# A minibinder for a Micrococcaceae iron chaperone

The target is an iron chaperone from Micrococcaceae.

Target sequence: MDTLQEYLETIPNDENRAKLEHVIEWVTETFPDLKVEIKWNQPMMTHNGTFIISFSASSKHFSIAPELRVLEEFRDKLTKAEYSHSKALFRILWKQEVNYPLLAEIIERSIEYKKGSTTFWAR

Starting binder: RKKLIELAEDALESAKKGEEQAYLFVDLLKLDVSYMLEEAEENGDDEDEEEELEELQSYLKIVIRAYEKNNQSEIIEALEKILKILQ

The two are predicted to dock like this:
Amino acid sequence: MDTLQEYLETIPNDENRAKLEHVIEWVTETFPDLKVEIKWNQPMMTHNGTFIISFSASSKHFSIAPELRVLEEFRDKLTKAEYSHSKALFRILWKQEVNYPLLAEIIERSIEYKKGSTTFWAR
Amino acid sequence: RKKLIELAEDALESAKKGEEQAYLFVDLLKLDVSYMLEEAEENGDDEDEEEELEELQSYLKIVIRAYEKNNQSEIIEALEKILKILQ
Repeated sequence: MDTLQEYLETIPNDENRAKLEHVIEWVTETFPDLKVEIKWNQPMMTHNGTFIISFSASSKHFSIAPELRVLEEFRDKLTKAEYSHSKALFRILWKQEVNYPLLAEIIERSIEYKKGSTTFWAR
Repeated sequence: RKKLIELAEDALESAKKGEEQAYLFVDLLKLDVSYMLEEAEENGDDEDEEEELEELQSYLKIVIRAYEKNNQSEIIEALEKILKILQ
């Protein structure tokens, strides 16, 4: 698939689809320098051609993945926000509220972490 | 099924390049297999599917442990086994 709209159409539940669309729209409005691309069948936000953050929908939640090192830095805050997480991603249940201040912190840190990068993934 | 194959192929390709971000595809694959197994157990009418999903889970645990050991050859070998099961 090639577009965000095509990706969103794969989400069968209307409310879940609208929620993820709203989150991604919030990200692009708050961080207008980010570009939305579909890579590995996932919406990925990039800055100057480098990976910043991605989203993936599942039946019970959506997953959010920054770079591994950025995720590691936010483990305590993710725990306090009651978002489960693994090494590479954290999860927000479709029924949970989105902690936009925390999401903004993660994206801000990710942009700073990737400043000057010439590769898609961090080294 | 097609999504699982794609995730496993993406994980394997990235792991061969030594990219740590391959773990993202492993985490996504683990989540999908876990949800599929949970659904198969609730339906209770396809024991072959349950056995296959449990086998996939076992190899995914091996992949995760191989990452903890920083053992690239074990990571690749376990991911290749996962693909063989899926294909």

Every structure and every change in binding described here is a computed prediction, not a measurement.

## The first helix and the edges of the interface

Round 1 swaps binder Lys3 to Arg, Glu6 to Leu and Glu19 to Lys. Predicted affinity stands far below that of the starting binder, which is our template, the best design so far. In the template, Lys3 grazes target Ala57, Glu6 hydrogen bonds to target Asn41, and Glu19 rests against target Trp121. A leucine side chain cannot keep that bond, and lysine reverses the charge at position 19. The variant cannot be placed reliably on the target, however, so these are only possible causes.

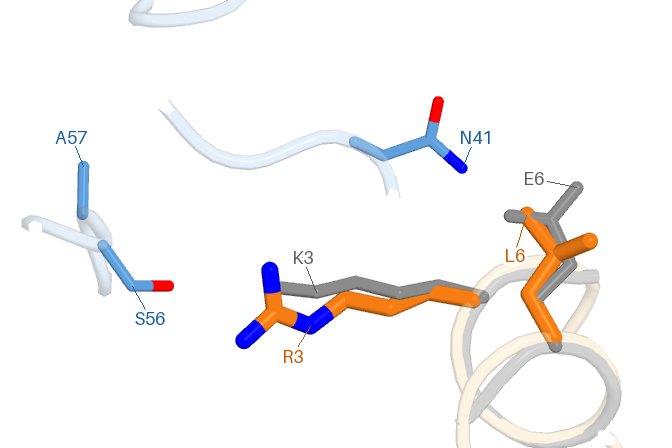
Lys3 to Arg and Glu6 to Leu overlaid on the template's pose, with old side chains gray, new ones orange, and target Asn41, Ser56 and Ala57 blue. The close-ups each come from a single predicted structure, whose polar contacts are dashed; the text goes by what most predictions agree on, which may be fewer bonds.

In round 2, if Lys3 to Arg, Tyr23 to Phe and Asp32 to Tyr are built into the binder, the target is expected to find it a far looser partner. Tyr23 lies against target Lys87 and Ala88, while Asp32 just reaches target Ser58. Phenylalanine keeps the ring but drops the hydroxyl, and tyrosine at 32 trades charge for bulk. With no dependable bound structure, contacts cannot tell us which matters.

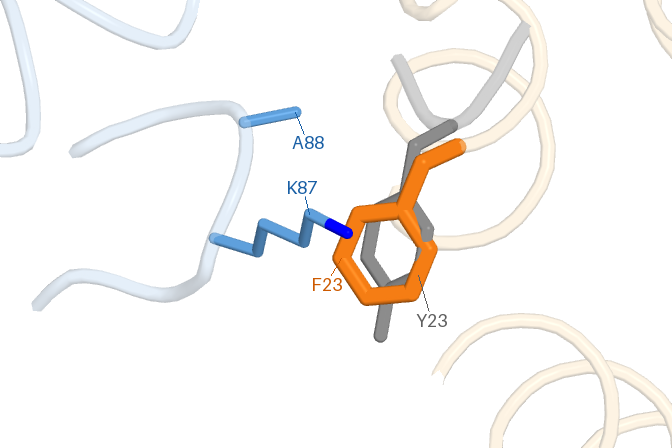
Tyr23 to Phe overlaid on the template's pose, beside target Lys87 and Ala88.

Round 3 combines binder Glu19 to Asp, Asp32 to Glu and Glu38 to Asn, producing much looser predicted binding than the template. One acid shortens beside target Trp121, another lengthens near target Ser58, and a third, with no lasting target contact, becomes neutral. The variant's placement is uncertain, and the old contacts do not explain so large an effect from such mild chemistry.

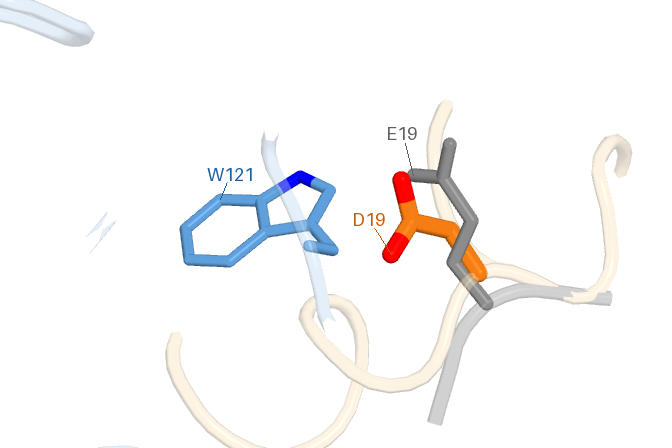
Glu19 to Asp overlaid on the template's pose, beside target Trp121.

## The second helix, from target Ala88 to His61

Round 4 swaps binder Phe25 to Tyr, Leu28 to Phe and Glu38 to Lys. The modelled complex holds together far less tightly than the template's. Before the swaps, Phe25 meets target Trp40 and Leu28 meets target Leu89. An extra hydroxyl and a larger ring may fit these nonpolar contacts poorly, though no reliable pose is available to check.

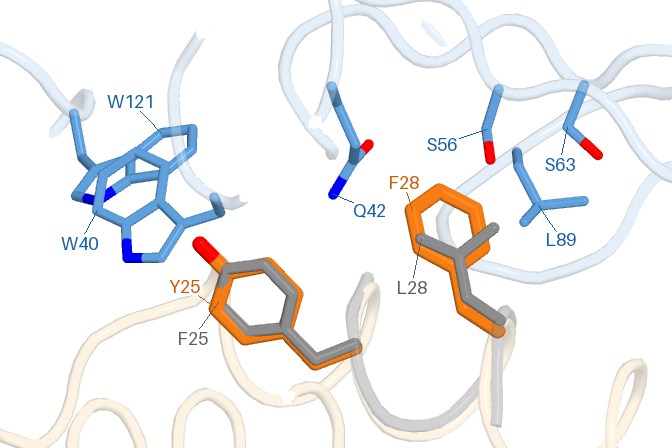
Leu28 to Phe and Phe25 to Tyr overlaid on the template's pose, with target Trp40, Ser56 and Leu89.

In round 5, after binder Lys3 to Ser, Gln21 to Trp and Asp27 to Tyr, computed affinity stands far below the template's. Gln21 sits against target Leu68 and Trp121. Asp27 hydrogen bonds to target Ser86 and the backbone of target Ala88, a job well suited to a short carboxylate. Tyrosine probably cannot reproduce that geometry, but the variant has no settled pose and the swaps are not tested separately.

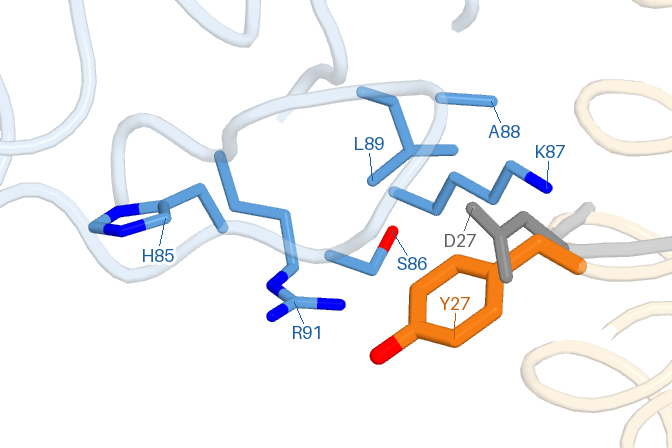
Asp27 to Tyr overlaid on the template's pose, with target Ser86, Ala88 and Leu89.

If the binder takes Leu24 to Tyr, Phe25 to Asn and Asp27 to Thr, as in round 6, it is predicted to be a much looser partner. Leu24 nestles among target Ala65, Ala88 and Leu89, a nonpolar patch that tyrosine may overfill. Asparagine removes the ring facing target Trp40, and threonine removes the carboxylate beside the target loop. Any of these could contribute, and the new contacts are unresolved.

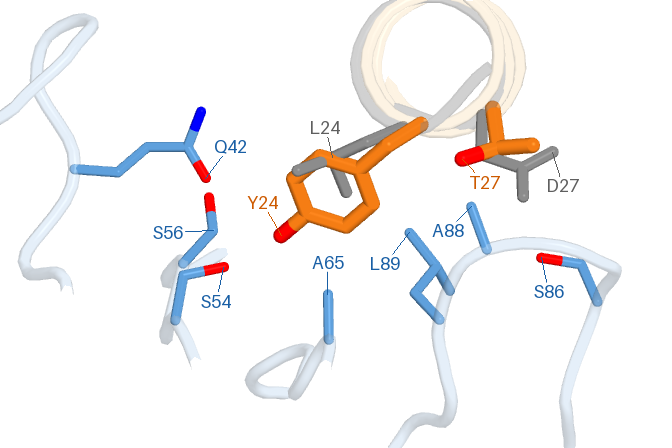
Leu24 to Tyr and Asp27 to Thr overlaid on the template's pose, with target Ala65, Ser86, Ala88 and Leu89.

Round 7 puts Gln21 to Ile, Tyr23 to Glu and Asp27 to Leu in the binder, producing far looser computed binding than the template. Leucine resembles aspartate in shape, but its side chain cannot accept hydrogen bonds from the target loop. Glutamate might attract target Lys87, yet it gives up the flat ring that lay against that residue. Again no trustworthy pose emerges.

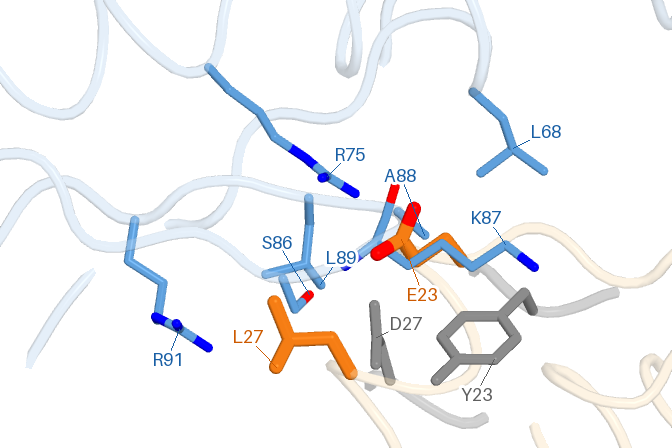
Asp27 to Leu and Tyr23 to Glu overlaid on the template's pose, with target Ser86, Lys87, Ala88 and Leu89.

Round 8 swaps binder Glu6 to Val, Asp10 to Glu and Tyr35 to Leu. The complex is predicted to be far less tight than the template's. Position 6 exchanges its hydrogen bond to target Asn41 for contact with target Trp40, which position 10 still touches. Tyr35 lay against target Lys60 and His61 and hydrogen bonded to the histidine, whereas Leu35 only brushes target Ser58 and Ser59. Binder Leu24 also loses target Ala65, and binder Leu31 loses target Arg91, suggesting a broadly poorer fit.

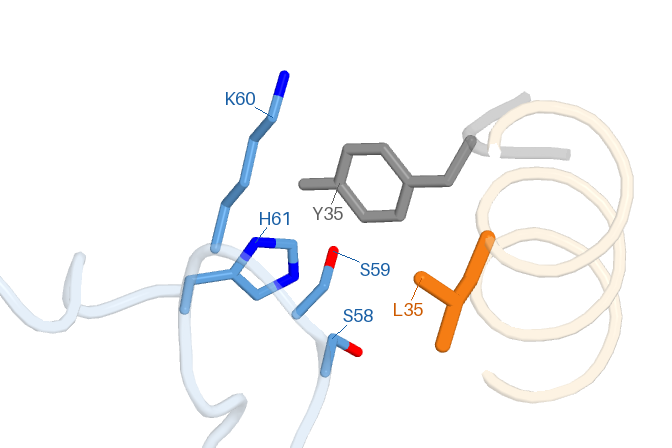
Tyr35 to Leu, with target Ser58, Ser59, Lys60 and His61.

After binder Asp27 to Pro, Leu28 to Tyr and Leu31 to Phe in round 9, predicted affinity stands far below the template's. Proline lacks the backbone hydrogen that a helix needs, and it also removes the hydrogen bonding carboxylate. Both leucines touch target Leu89, where two aromatic rings may be crowded. These are inferences, since the variant's position on the target is unclear.

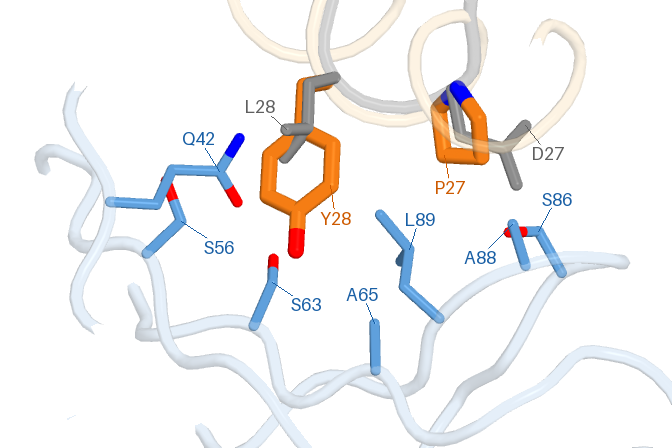
Leu28 to Tyr and Asp27 to Pro overlaid on the template's pose, with target Ser56, Ser86, Ala88 and Leu89.

If Tyr23 to Phe, Asp27 to Val and Leu28 to Met enter the binder, as in round 10, the target is expected to find it a far looser partner. Flexible methionine is a modest change beside target Leu89, but valine offers target Ser86 and Ala88 no polar side chain, and no clear pose results. Every replacement of Asp27 so far accompanies a large predicted loss, which suggests a need for aspartate, although other swaps are always present.

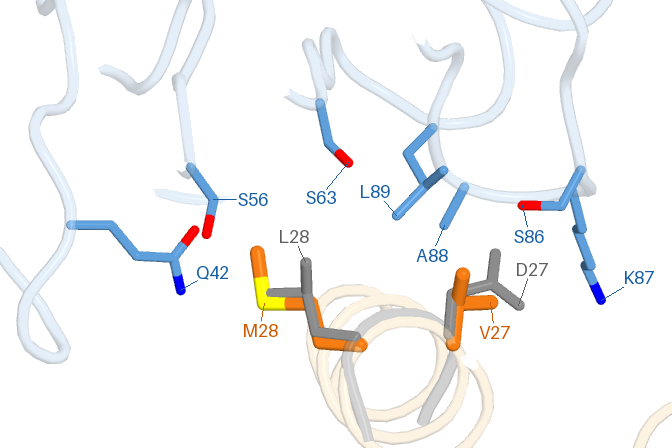
Asp27 to Val and Leu28 to Met overlaid on the template's pose, with target Ser86, Ala88 and Leu89.

In round 11, binder Phe25 to Glu, Leu28 to Val and Leu31 to Phe produce much looser predicted binding than the template. A charge replaces the ring beside target Trp40, valine has less reach toward target Leu89, and phenylalanine adds bulk near target Arg91. The variant cannot be positioned with confidence even though it retains Asp27, so that residue alone appears insufficient.

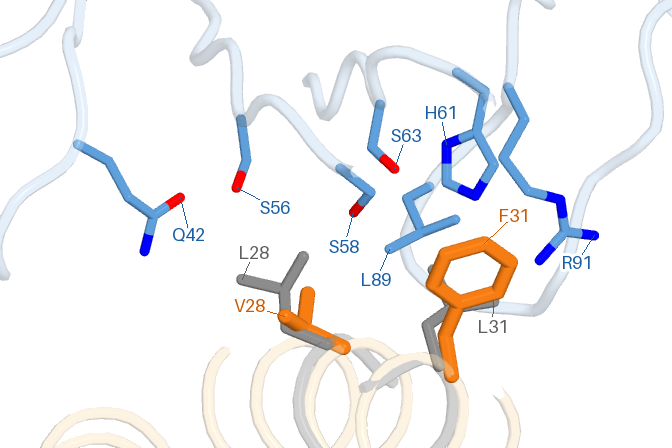
Leu31 to Phe and Leu28 to Val overlaid on the template's pose, with target His61, Leu89 and Arg91.

Round 12 swaps binder Asp10 to Gln, Leu31 to Asp and Tyr35 to Leu. The modelled complex binds far more tightly than the template's, and this variant becomes the template. Leu31 simply lay against target Leu89 and Arg91. Asp31 instead forms a salt bridge with that arginine and a hydrogen bond to target His61, giving both polar side chains a partner. Gln10 stays against target Trp40 and adds a bond to its backbone, while binder Asp27 shifts a hydrogen bond from target Ser86 to the backbone of target Lys87.

Leu35 keeps contact with target Lys60 but gives up target His61. Because the same leucine appears in round 8 with the opposite outcome, it seems unlikely to explain the gain by itself. Asp31 is the most plausible contributor, though no variant isolates it.

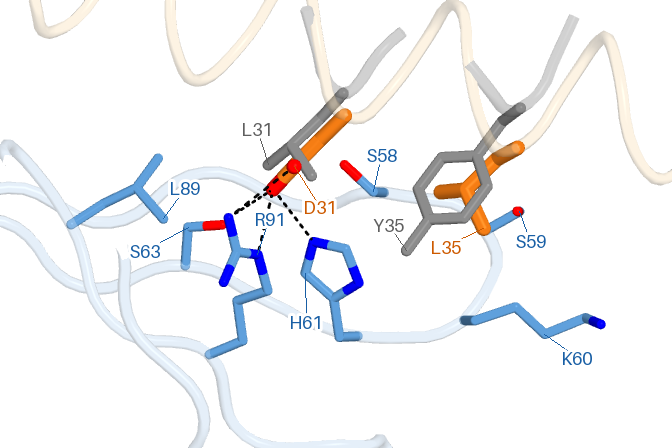
Leu31 to Asp and Tyr35 to Leu, with target Lys60, His61, Leu89 and Arg91.

## Around target Trp40, Lys60 and Trp121

In round 13, after binder Glu19 to Tyr, Leu28 to Ile and Leu35 to Phe, computed affinity stands far below that of the new template. Tyr19 settles against target Trp121, which glutamate only grazed, and Phe35 spreads over target Ser59, Lys60 and His61. Ile28, however, keeps target Ser56 and loses target Leu89. Binder Asp27 loses its bond to target Lys87, and binder Gln10 moves its bond from the backbone of target Trp40 to the side chain. Added contact at the edges may not make up for a disturbed centre.

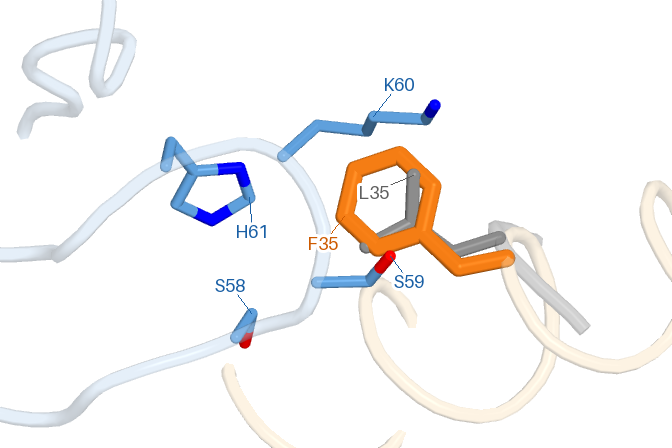
Leu35 to Phe, with target Ser58, Ser59, Lys60 and His61.

If the binder receives Glu6 to Asp, Gln10 to Asp and Gln21 to Asn, as in round 14, the target is predicted to find it a tighter partner. This variant becomes the template. Each side chain shortens and gives up a hydrogen bond: position 6 to target Asn41, position 10 to the backbone of target Trp40, and position 21 to target Glu67. Asp10 still touches target Trp40, and Asn21 still touches target Trp121. These contacts do not explain the improvement, but they show that the predictions do not require those bonds.

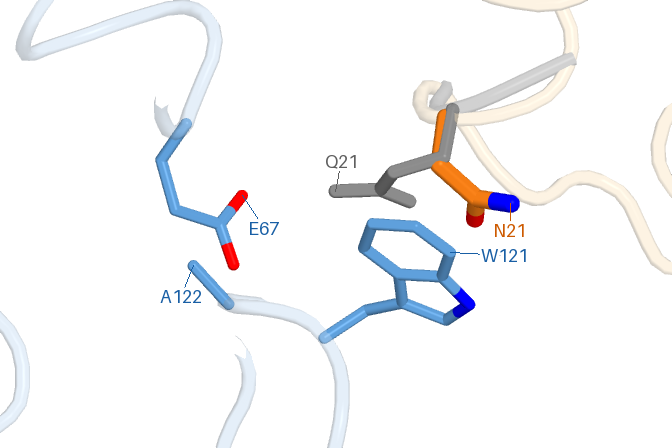
Gln21 to Asn, with target Glu67, Trp121 and Ala122.

Round 15 brings Asp10 to Gln, Phe25 to Met and Glu74 to Lys into the binder, producing far looser predicted binding than the template. Gln10 regains its backbone bond to target Trp40, Met25 touches the same tryptophan, and position 74 makes no lasting contact either way. Elsewhere, binder Glu20, Asn21 and Leu24 gain interactions with target Leu68, Trp121 and Leu89, respectively. Binder Tyr23 loses target Ala88, though, and binder Asp27 loses its bond to target Lys87, as if the second helix sits differently.

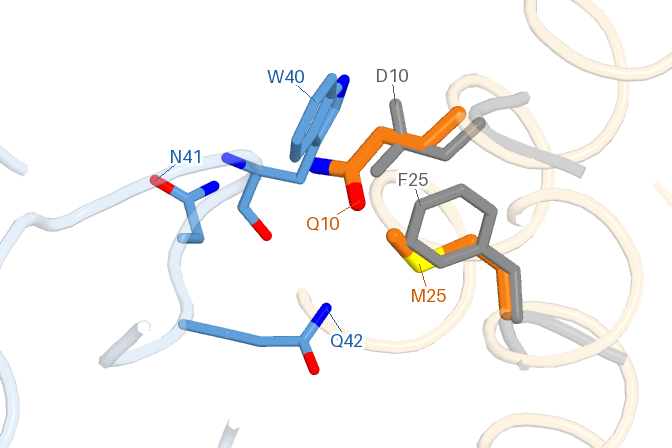
Asp10 to Gln and Phe25 to Met, with target Trp40, Asn41 and Gln42.

Round 16 swaps binder Asn21 to Gln, Phe25 to Met and Asp32 to Asn. The complex is computed to bind less tightly than the template's. Positions 21 and 25 keep their contacts with the target tryptophans, but the hydrogen bond from Asp32 to target Ser58 fades to a glancing touch. Binder Glu20 and Leu24 gain the same contacts as in round 15, and Tyr23 and Asp27 lose the same ones. Binder Asp31 also loses its bond to target His61, so weaker polar anchoring may be responsible.

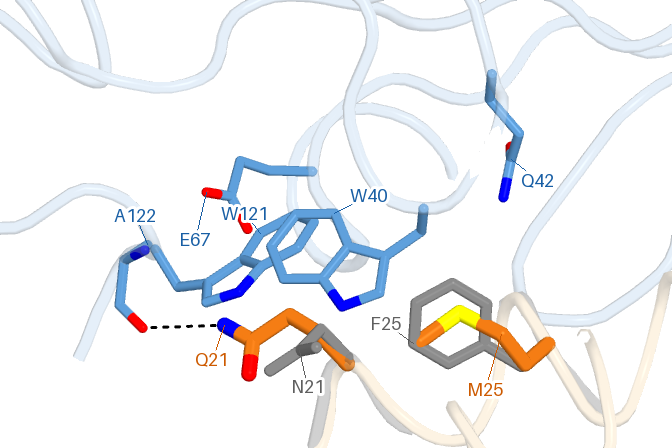
Asn21 to Gln and Phe25 to Met, with target Trp40, Glu67 and Trp121.

After binder Lys3 to Ile, Phe25 to Met and Ser34 to Ala in round 17, predicted affinity stands far below the template's. Isoleucine forfeits the hydrogen bond from Lys3 to the backbone of target Ala57, while position 34 has no persistent contact. Binder Glu20 gains target Leu68, and binder Asp27 returns from target Lys87 to Ser86. Binder Tyr23 again loses target Ala88, and Asp31 its bond to target His61.

Met25 still reaches target Trp40, but all three variants carrying it show similar changes along the second helix. The rigid phenylalanine ring may seat that helix better than a flexible chain, although methionine is never tested alone.

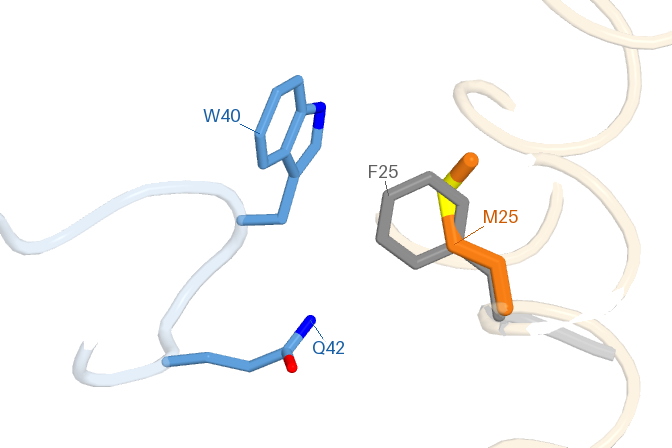
Phe25 to Met, with target Trp40 and Gln42.

## The whole interface

The best design is the round 14 template, predicted to bind far more tightly than the starting binder and with a confidently modelled interface. It carries Glu6 to Asp, Gln21 to Asn, Leu31 to Asp and Tyr35 to Leu, with position 10 back at its original aspartate.

Final binder: RKKLIDLAEDALESAKKGEENAYLFVDLLKDDVSLMLEEAEENGDDEDEEEELEELQSYLKIVIRAYEKNNQSEIIEALEKILKILQ

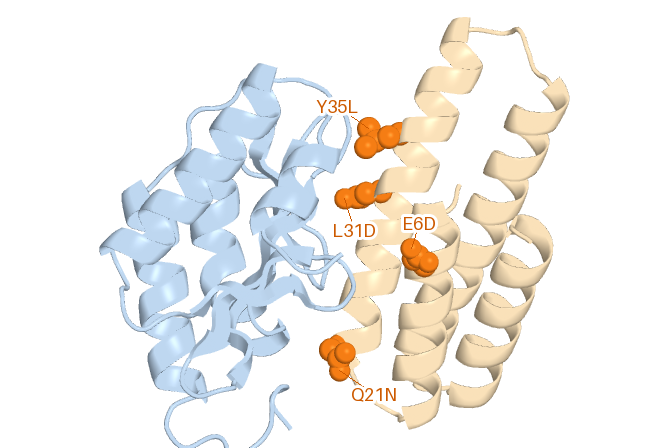
The final complex, with the target pale blue, the binder pale orange, and side chains that differ from the start shown as orange spheres.

The predictions favor a second helix that presents short acids to polar sites. Binder Asp27 bonds to the backbone of target Lys87 and Ala88, Asp31 pairs with target Arg91 and His61, and Asp32 bonds to target Ser58. Around these, the favored binder keeps nonpolar and aromatic side chains of the original shapes: Tyr23 against target Lys87 and Ala88, Leu24 against target Ala65 and Ala88, Phe25 against target Trp40, and Leu28 against target Ser56 and Leu89. At the edges, it has Lys3 reaching target Ala57, Asp10 beside target Trp40, Asn21 beside target Trp121, and Leu35 beside target Lys60.

The predictions disfavor variants that replace binder Asp27, Phe25 or Leu28, or that put a ring at position 24 or 31. Extra contact or hydrogen bonds at the edges bring no assured benefit. Since every round changes several residues together, these preferences describe combinations more securely than single swaps.